The target was a DUF1878 domain-containing protein from Bacillus: MENMELEDRLALIEFRQQLLFENTEFSRFLFETKVTKEQLDRIFDLMDALSEEIREEKLITHSSYEQQIYEIVPAKRGNYHFAESISRILHEGRRWPEVFEHVYGSMEKFKSYLNKK

The binder was a nanobody, numbered straight along its chain, and it started as: EVQLLESGGGLVQPGGSLRLSCAASGRTLSNVSVAWFRQAPGKERELVSEISHGGLLSYADSVKGRFTISRDNSKNTLYLQMNSLKPEDTAVYYCNAIIYDFITYTDYWGQGTLVTVSS

In silico complex, binder last:
Amino acid sequence: MENMELEDRLALIEFRQQLLFENTEFSRFLFETKVTKEQLDRIFDLMDALSEEIREEKLITHSSYEQQIYEIVPAKRGNYHFAESISRILHEGRRWPEVFEHVYGSMEKFKSYLNKK
Amino acid sequence: EVQLLESGGGLVQPGGSLRLSCAASGRTLSNVSVAWFRQAPGKERELVSEISHGGLLSYADSVKGRFTISRDNSKNTLYLQMNSLKPEDTAVYYCNAIIYDFITYTDYWGQGTLVTVSS
């Protein structure tokens, strides 16, 4: 049975088509993990808020960051690789690079990735 | 469309200083990610310094403490102050801006300005 208006279904399909068309690491990640446009808008708002907090020299722990991602994408709750990948892939695209660096940059497993010697 | 034009390169002795400028036209850079890259002969282009969308500054380890990135929004111009120059800083320096419209990525580059630090 239809639980969604036809317009909402068409908008979802159009968003997923846009993701395939862009064909970046990030757009493919969003497609594969089934992030919706509404969830992505909220993720971007979160990134802007975190960037401002970092500029204000506030501490953001990886657990705090991860919980905020899970509140946006409840289907991924507990999946810390999902949360890590969002910030890492955005960092690789030079979009809010400070978030991944702040949240994960002191972790030993990411030091070689960040090219710090 | 954005156009980036670098200037300020030249020949300088080790220990000297240069200031690079990147004038932008077509769009303001006040809320976009902007950066300086460099490419030495036979090497891949590398990130030197960046001002993130959120206004945070970053530097490659090899230039930290010697180089300073800044931006003058009233002149729509990005700067790189280079002090204590070394022969290994010899490269073509490129100005870069990255603009996102939602998930759509557009990458803008200048033509480059040559910096030569004599050995």
């Amino acid at each position: 049975m239809e639980n969604m208006e036809l317009e909402d279904r068409l908008a979802l399909i159009e968003f997923r088509q846009q993701l395939l068309f862009e064909n970046t690491e990030f757009s493919r990640f969003l497609f594969e993990t089934k992030v919706t446009k509404e969830q992505l808008d909220r993720i971007f708002d979160l990134m802007d808020a975190l960037s401002e907090e970092i500029r204000e020299e506030k501490l953001i722990t990886h657990s705090s960051y991860e919980q905020q991602i899970y509140e946006i994408v409840p289907a991924k709750r507990g999946n810390y690789h999902f949360a890590e990948s969002i910030s890492r892939i955005l960092h690789e695209g030079r979009r809010w690079p400070e978030v991944f660096e702040h949240v994960y940059g002191s972790m030993e497993k990411f030091k070689s990735y960040l090219n710090k010697k | 469309e954005v156009q980036l034009l670098e200037s300020g390169g030249g020949l300088v002795q080790p220990g000297g200083s240069l200031r690079l400028s990147c004038a932008a036209s077509g769009r303001t850079l006040s809320n976009v990610s902007v950066a300086w890259f460099r490419q030495a002969p036979g090497k891949e282009r590398e990130l030197v310094s960046e001002i993130s969308h959120g206004g945070l500054l970053s530097y490659a380890d090899s230039v930290k403490g010697r180089f300073t990135i800044s931006r003058d929004n009233s002149k729509n111009t990005l700067y790189l102050q280079m002090n204590s120059l070394k022969p290994e800083d010899t490269a073509v320096y490129y100005c870069n801006a990255i603009i996102y419209d939602f998930i759509t990525y557009t990458d803008y580059w200048g033509q480059g300005t040559l910096v030569t630090v004599s050995s």

Every effect I report rests on how a structure prediction model judged the interface, so structures and outcomes alike were computed, not measured.

Trial 1 made the replacement L56->S. In the starting design, our first baseline, L56 sat in CDR2 and lay against I54, R55 and E98 of the target. Set against the baseline, the L56->S variant was predicted to bind indistinguishably. S56 kept only the contact with target E98, while binder E50 gained some packing against target R94. Serine is smaller and more polar than leucine, so lost contact was no surprise, but the contacts don't show why it cost nothing. The baseline stayed as it was, with L56.

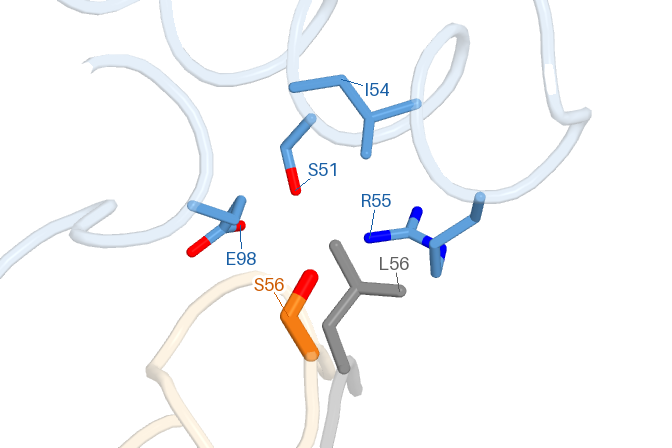
Close-up of L56->S, with the old side chain in gray, the new one in orange and target residues S51, I54, R55 and E98 in blue. Dashes in these pictures mark polar contacts in a single prediction; the text follows the consensus of the predictions, so the two can differ.

Trial 2 returned to the same residue with L56->V, again starting from leucine and its contacts with target I54, R55 and E98. Against the baseline, this replacement was predicted to leave the nanobody a better binder. V56 still touched R55 and E98 but no longer I54. Fewer contacts don't explain a gain; perhaps a compact, greasy side chain simply suits this spot. V56 was carried forward into the new baseline.

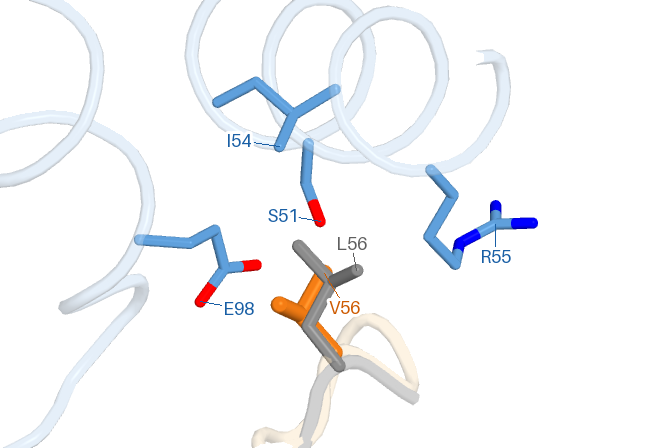
Close-up of L56->V, with target residues S51, I54, R55 and E98.

Trial 3 moved to CDR3 with Y100->I. The side chain of Y100 hydrogen-bonded to the backbone of target G93, and it also rested against target R95. The replacement seemed, by prediction, to diminish affinity sharply. I100 still touched R95, but the hydrogen bond was gone. Isoleucine has neither the hydroxyl nor the aromatic ring of tyrosine, and this trial alone couldn't say which mattered more. The baseline kept Y100.

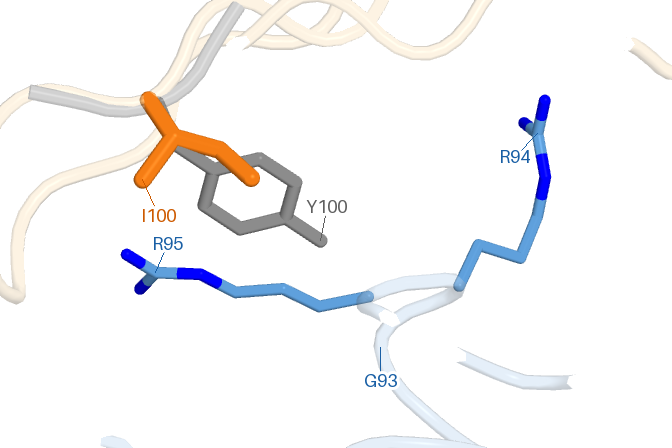
Close-up of Y100->I, with target residues G93, R94 and R95.

Trial 4 tried Y100->S, replacing the same tyrosine with its bond to G93 and its contact with R95. Set against the baseline, the variant's predicted binding was inferior, and plainly so. S100 touched R95 but made no bond to G93. Nearby, binder T104 swapped its hydrogen bond to target E22 for simple packing. Serine does carry a hydroxyl, so the missing ring is a likely part of the reason. Y100 stayed in the baseline.

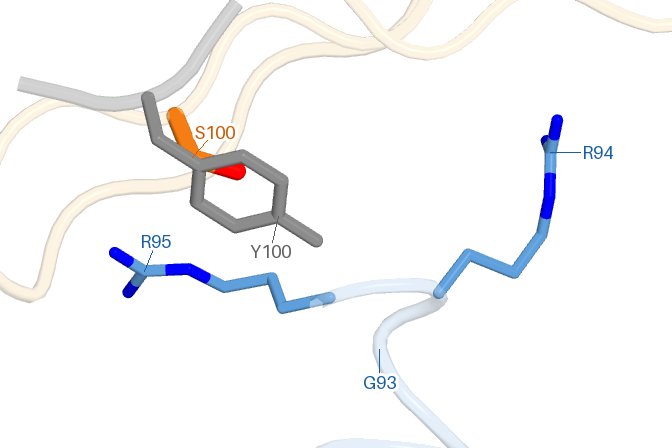
Close-up of Y100->S, with target residues G93, R94 and R95.

Trial 5 paired Y100->F with T104->S. Y100 had the contacts just described, and T104, also in CDR3, hydrogen-bonded to target E22. Against the baseline, the pair was predicted to leave the nanobody a better binder. F100 lost the bond to G93 but lay against both R94 and R95, and S104 kept the bond to E22. An aromatic ring can pack well against arginine, which may have helped, though the trial didn't separate the two replacements. Both were carried forward, so the baseline now held V56, F100 and S104.

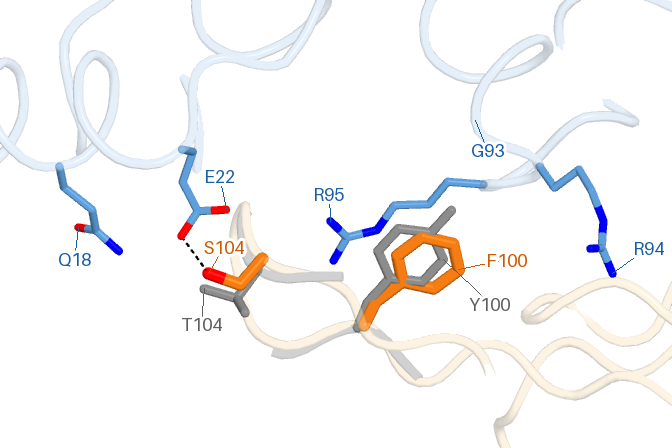
Close-up of Y100->F and T104->S, with target residues Q18, E22, G93, R94 and R95.

Trial 6 combined E50->N, G54->L and F102->V. In CDR2, E50 formed a salt bridge with target R94, and the backbone of G54 hydrogen-bonded to target S51 and R55. In CDR3, F102 packed against target F15, Q18, K37, L40 and F44, while its backbone bonded to R95. Together these replacements seemed to diminish predicted affinity severely. N50 kept a hydrogen bond to R94, L54 lost the backbone bonds and leaned on target D48, and V102 kept only its backbone bond. The bonds from binder S52 to E98 and from S104 to E22 also vanished. Valine's smaller, non-aromatic side chain may have given up much of the greasy contact, but three changes came at once. None was kept.

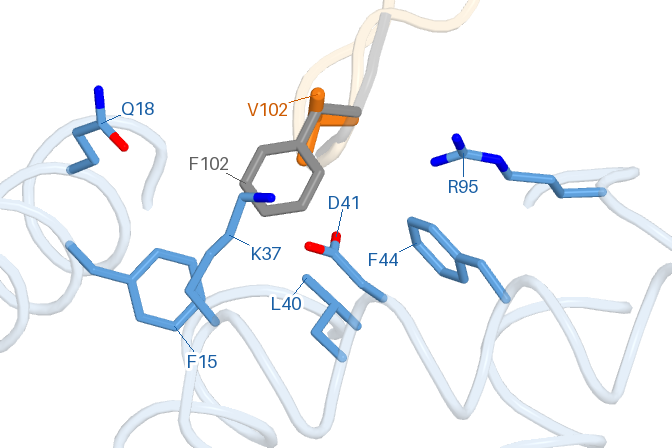
Close-up of F102->V, with target residues F15, Q18, K37, L40, D41, F44 and R95.

Trial 7 brought S52->E, G55->E and I103->T. S52 touched target P97 and hydrogen-bonded to E98; G55 only grazed target R55; I103, in CDR3, lay against target Q18, L19 and E22. Set against the baseline, the triple variant's predicted binding was far inferior. The model couldn't place it reliably, so there were no new contacts to read. One plausible problem is charge, since a glutamate at 52 would sit near the target's own E98. The baseline was unchanged.

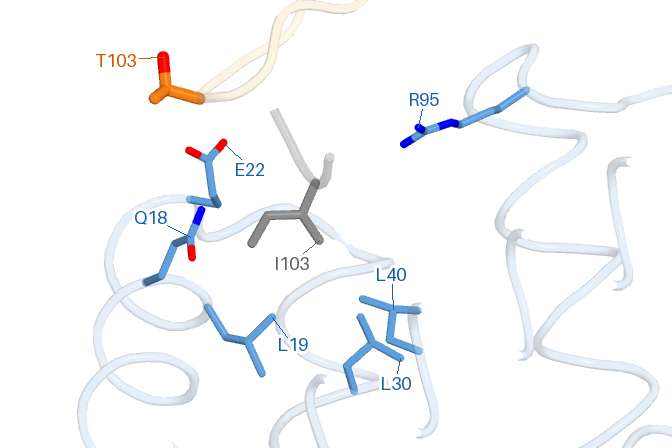
Close-up of I103->T laid onto the earlier design's pose, with target residues Q18, L19, E22, L30, L40 and R95.

Trial 8 joined N96->W to I103->N. N96, in CDR3, hydrogen-bonded to target R94, and I103 had its contacts with Q18, L19 and E22. Against the baseline, the pair was predicted to leave a much poorer binder. Again the model gave no dependable placement. Asparagine is polar where isoleucine was greasy, which may have weakened the contact with L19, but the tryptophan could equally have done harm. Both original residues stayed.

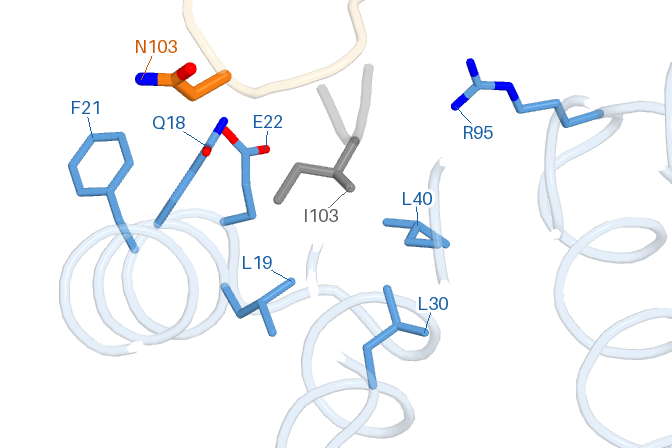
Close-up of I103->N laid onto the earlier design's pose, with target residues Q18, L19, F21, E22, L30, L40 and R95.

Trial 9 was a single replacement in CDR2, H53->M. H53 rested against target W96. The change seemed to leave predicted affinity intact. M53 kept W96 and added a contact with R95. Methionine is greasy enough to sit comfortably against tryptophan, which may be why nothing was lost. With no gain predicted, the baseline kept H53.

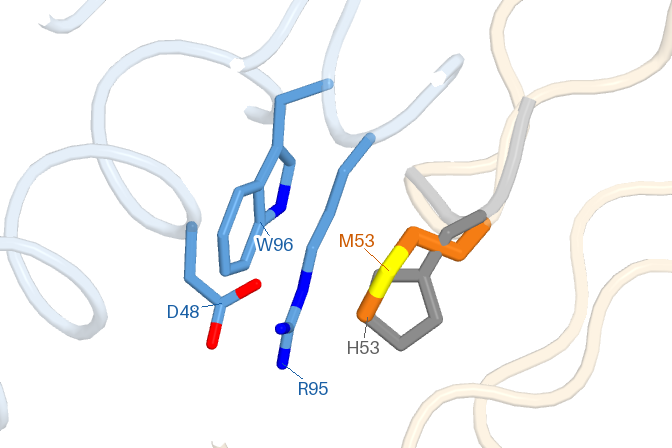
Close-up of H53->M, with target residues D48, R95 and W96.

Trial 10 changed three neighbors in CDR3: F102->D, I103->V and S104->P. F102 had its broad contact with F15, Q18, K37, L40 and F44 plus the backbone bond to R95, I103 touched Q18, L19 and E22, and S104 bonded to E22. Set against the baseline, the variant was predicted to be far inferior. No trustworthy pose came back. A charged aspartate is a poor match for the greasy F15, L40 and F44, though the blame can't be divided among the three. All three were dropped.

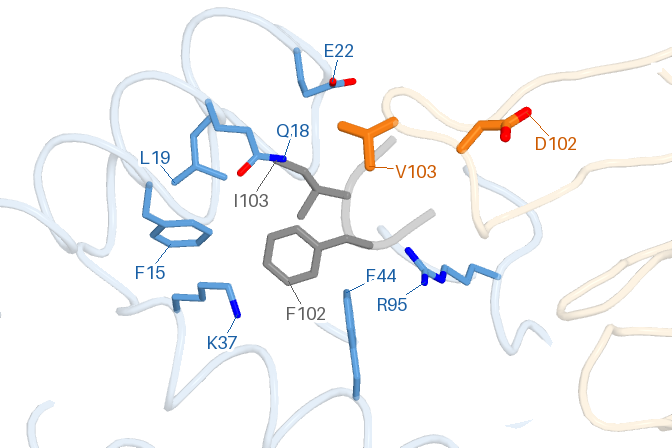
Close-up of F102->D and I103->V laid onto the earlier design's pose, with target residues F15, Q18, L19, E22, K37, F44 and R95.

Trial 11 paired I103->Y with S104->A, replacing the isoleucine on Q18, L19 and E22 and the serine bonded to E22. Against the baseline, the pair was predicted to leave a much poorer binder. Yet Y103 touched more of the target: F15, Q18, L19, E22 and L40, with a hydrogen bond to Q18. A104 only packed against E22, and F102 lost its contact with Q18. Alanine's side chain can't hydrogen-bond, but that alone hardly accounts for so large a drop, and the contacts leave it unexplained. The baseline stood.

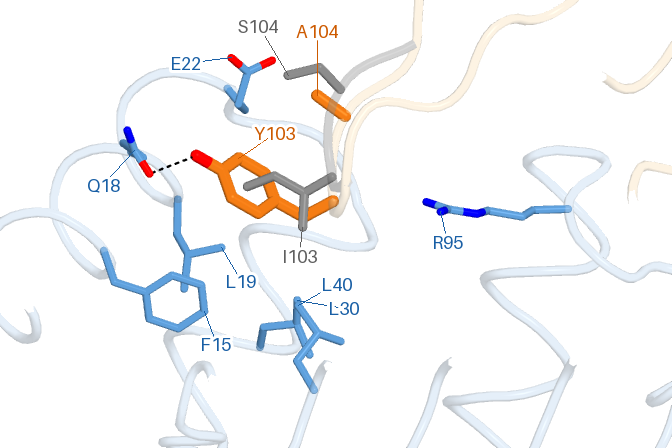
Close-up of I103->Y and S104->A, with target residues F15, Q18, L19, E22, L30, L40 and R95.

Trial 12 combined A35->Q, S52->L and F102->A. A35, in CDR1, made only slight contact with target R94; S52 touched P97 and bonded to E98; F102 had its wide greasy contact and backbone bond. The three together seemed to diminish predicted affinity severely. The model settled on no reliable arrangement. Alanine is far smaller than phenylalanine, so lost packing at 102 is a fair suspicion, but only that. Nothing carried forward.

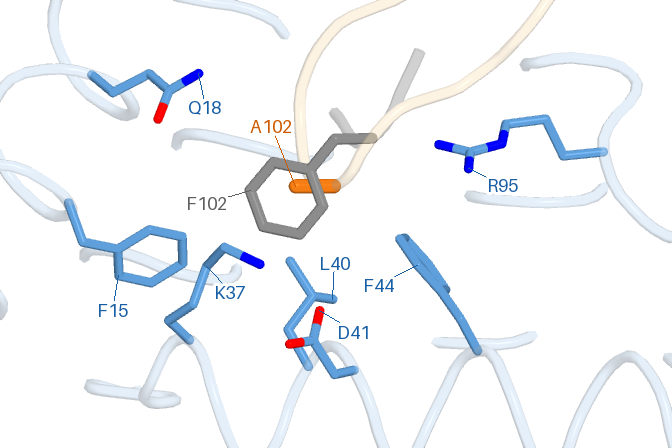
Close-up of F102->A, with target residues F15, Q18, K37, L40, D41, F44 and R95.

Trial 13 made F102->G on its own, removing the side chain that met F15, Q18, K37, L40 and F44. Set against the baseline, the variant's predicted binding was plainly inferior. G102 kept the backbone bond to R95, and all the side-chain packing was gone. With nothing else replaced, the loss probably reflects the missing aromatic side chain. F102 stayed.

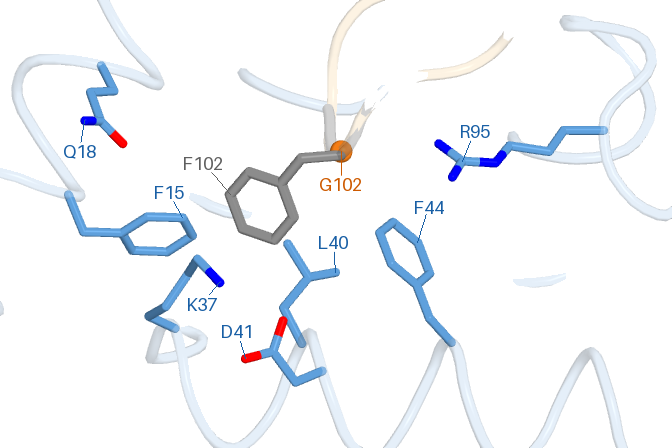
Close-up of F102->G, with target residues F15, Q18, K37, L40, D41, F44 and R95.

Trial 14 replaced a charge with grease: E50->I, where E50 made the salt bridge to target R94. Against the baseline, it was predicted to leave the nanobody an unchanged binder. I50 packed against R94, binder D107 formed a salt bridge with that same arginine, and binder S58 bonded to target E101. The new acidic partner for R94 may have made up for the lost one. The baseline kept E50.

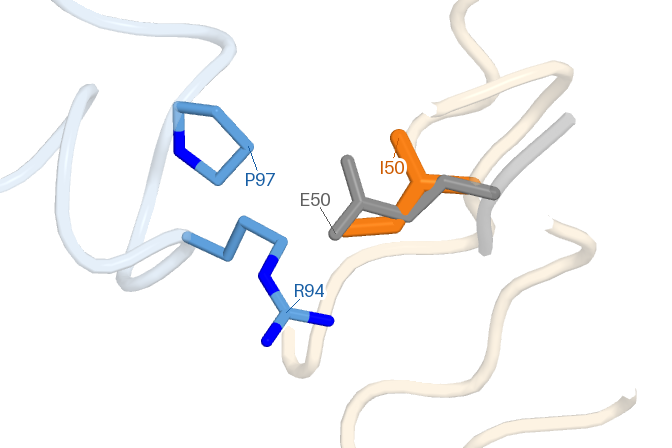
Close-up of E50->I, with target residues R94 and P97.

Trial 15 made three CDR3 replacements, F100->W, F102->L and Y105->I. F100 lay against R94 and R95, F102 had its usual greasy contacts and backbone bond, and Y105 just brushed target T24. The trio seemed to diminish predicted affinity severely. W100 touched G93 and R95 but not R94; L102 kept K37, L40, F44 and the backbone bond but lost F15 and Q18; I105 had no lasting contact. I103 did reach target F26. Leucine is greasy but not aromatic, which may be part of the trouble, though the trial can't single it out. The baseline was unchanged.

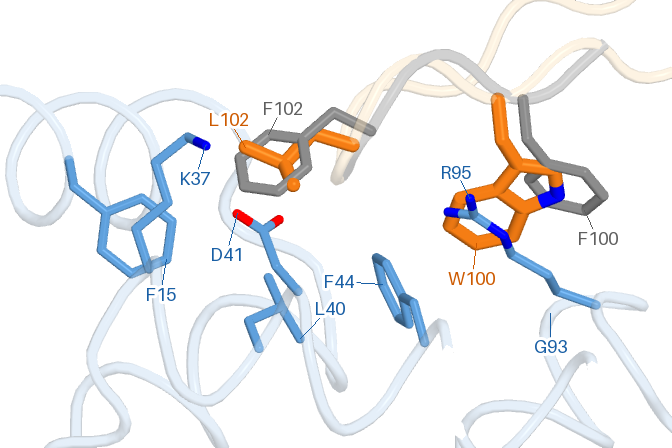
Close-up of F102->L and F100->W, with target residues F15, K37, L40, D41, F44, G93 and R95.

Trial 16 went to CDR1 with S33->A. S33 had only marginal contact with target R94. Set against the baseline, the variant was predicted to bind indistinguishably. A33 had the same marginal contact, and so small a change at so light a contact would be expected to matter little. S33 stayed for the moment.

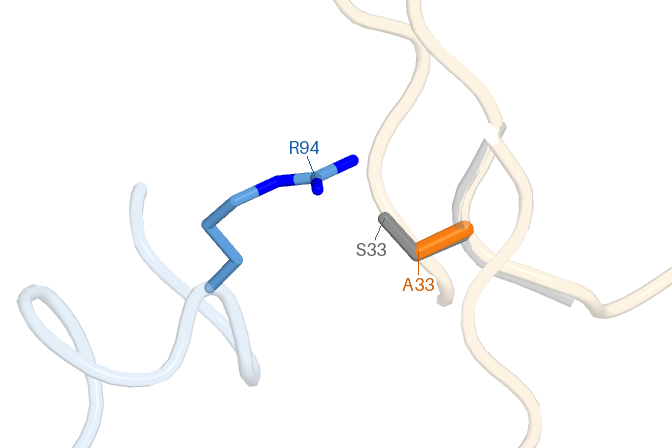
Close-up of S33->A, with target residue R94.

Trial 17 repeated S33->A and added V34->T and D107->E. S33 and V34 both met R94 only lightly, and D107, in CDR3, had no steady contact with the target. Against the baseline, the trio was predicted to leave a better binder. A33 and T34 still met R94 lightly, but E107 now formed a salt bridge with it. Glutamate is longer than aspartate, which may have helped it reach. S33->A had done nothing alone, but V34->T and D107->E weren't separated. All three joined the baseline.

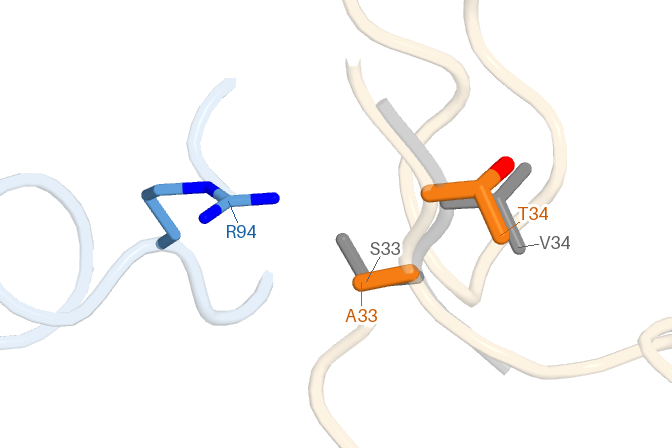
Close-up of S33->A and V34->T, with target residue R94.

Trial 18 tested H53->M again, now on this new baseline, with H53 still against W96. The replacement seemed to leave predicted affinity intact. M53 held on to W96 and gained nothing else, so one side chain apparently did the job of the other. H53 stayed.

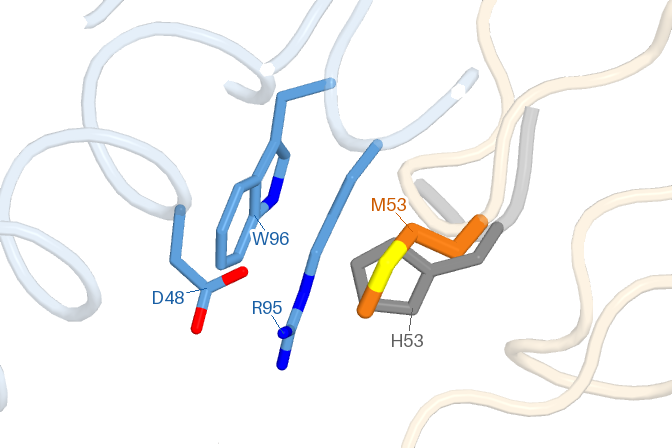
Close-up of H53->M, with target residues D48, R95 and W96.

Trial 19 combined T34->V, A35->I and E107->D. T34 and A35 touched R94 lightly, and E107 held its salt bridge to R94. Set against the baseline, the variant's predicted binding was inferior. I35 packed against R94, but V34 and D107 had no steady contact, and R94 also lost F37's packing and N96's hydrogen bond. The shorter aspartate may have given up the salt bridge, though the three changes can't be told apart. The baseline stood.

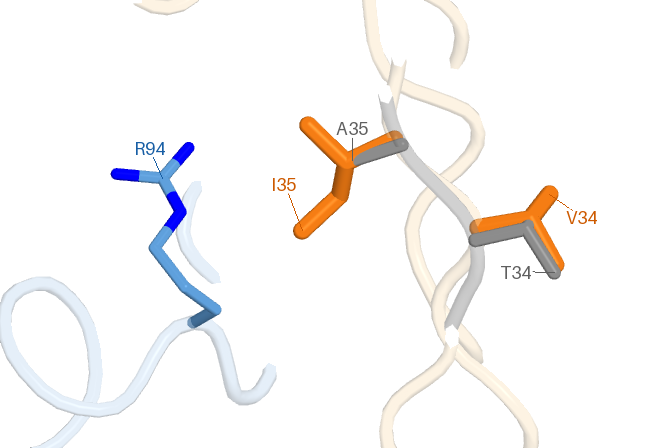
Close-up of A35->I and T34->V, with target residue R94.

That left the trial 17 design as the best overall, predicted to be a far better binder than the start. It carried S33->A, V34->T, L56->V, Y100->F, T104->S and D107->E: EVQLLESGGGLVQPGGSLRLSCAASGRTLSNVATAWFRQAPGKERELVSEISHGGVLSYADSVKGRFTISRDNSKNTLYLQMNSLKPEDTAVYYCNAIIFDFISYTEYWGQGTLVTVSS

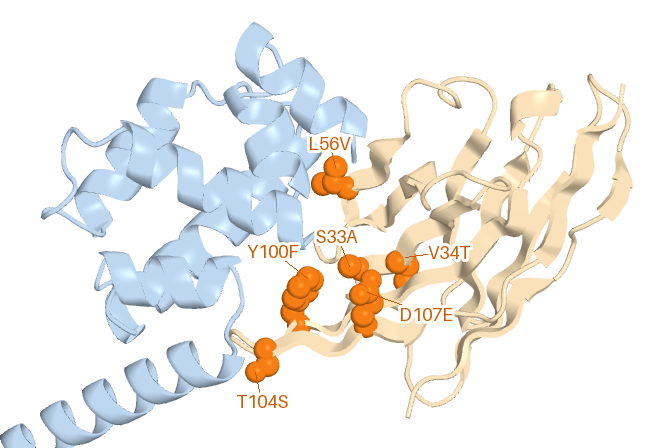
The whole final complex, with the target in pale blue, the binder in pale orange and the side chains that differ from the start as orange spheres.

So what does this target want from a binder? The predictions favor a large aromatic side chain at 102, facing F15, L40 and F44 of the target. Glycine there was worse by itself, and valine, leucine, alanine and aspartate all appeared in variants that fell far behind. Next to it, isoleucine at 103 is the safe choice against L19: threonine, asparagine, valine and tyrosine all came with large predicted losses, though never alone. At 104, a small hydroxyl side chain can bond to E22; alanine and proline appeared only in failing combinations.

The target's R94 and R95 favor an aromatic ring at 100. Isoleucine and serine each did worse alone, phenylalanine did well alongside S104, and tryptophan remains unclear. R94 also welcomes acid. Glutamate at 107 looks promising, though it was always tested with a change at 34, and glutamate at 50 can apparently be spared when another acid takes over.

In CDR2, the predictions favor a compact, greasy valine at 56, with either histidine or methionine at 53 against W96. Keeping serine at 52 and glycine at 54 is prudent, since their replacements appeared only in failing groups. What to avoid, then, is charge or lost bulk at 102, a non-aromatic residue at 100 and, more tentatively, extra acid near the target's E98.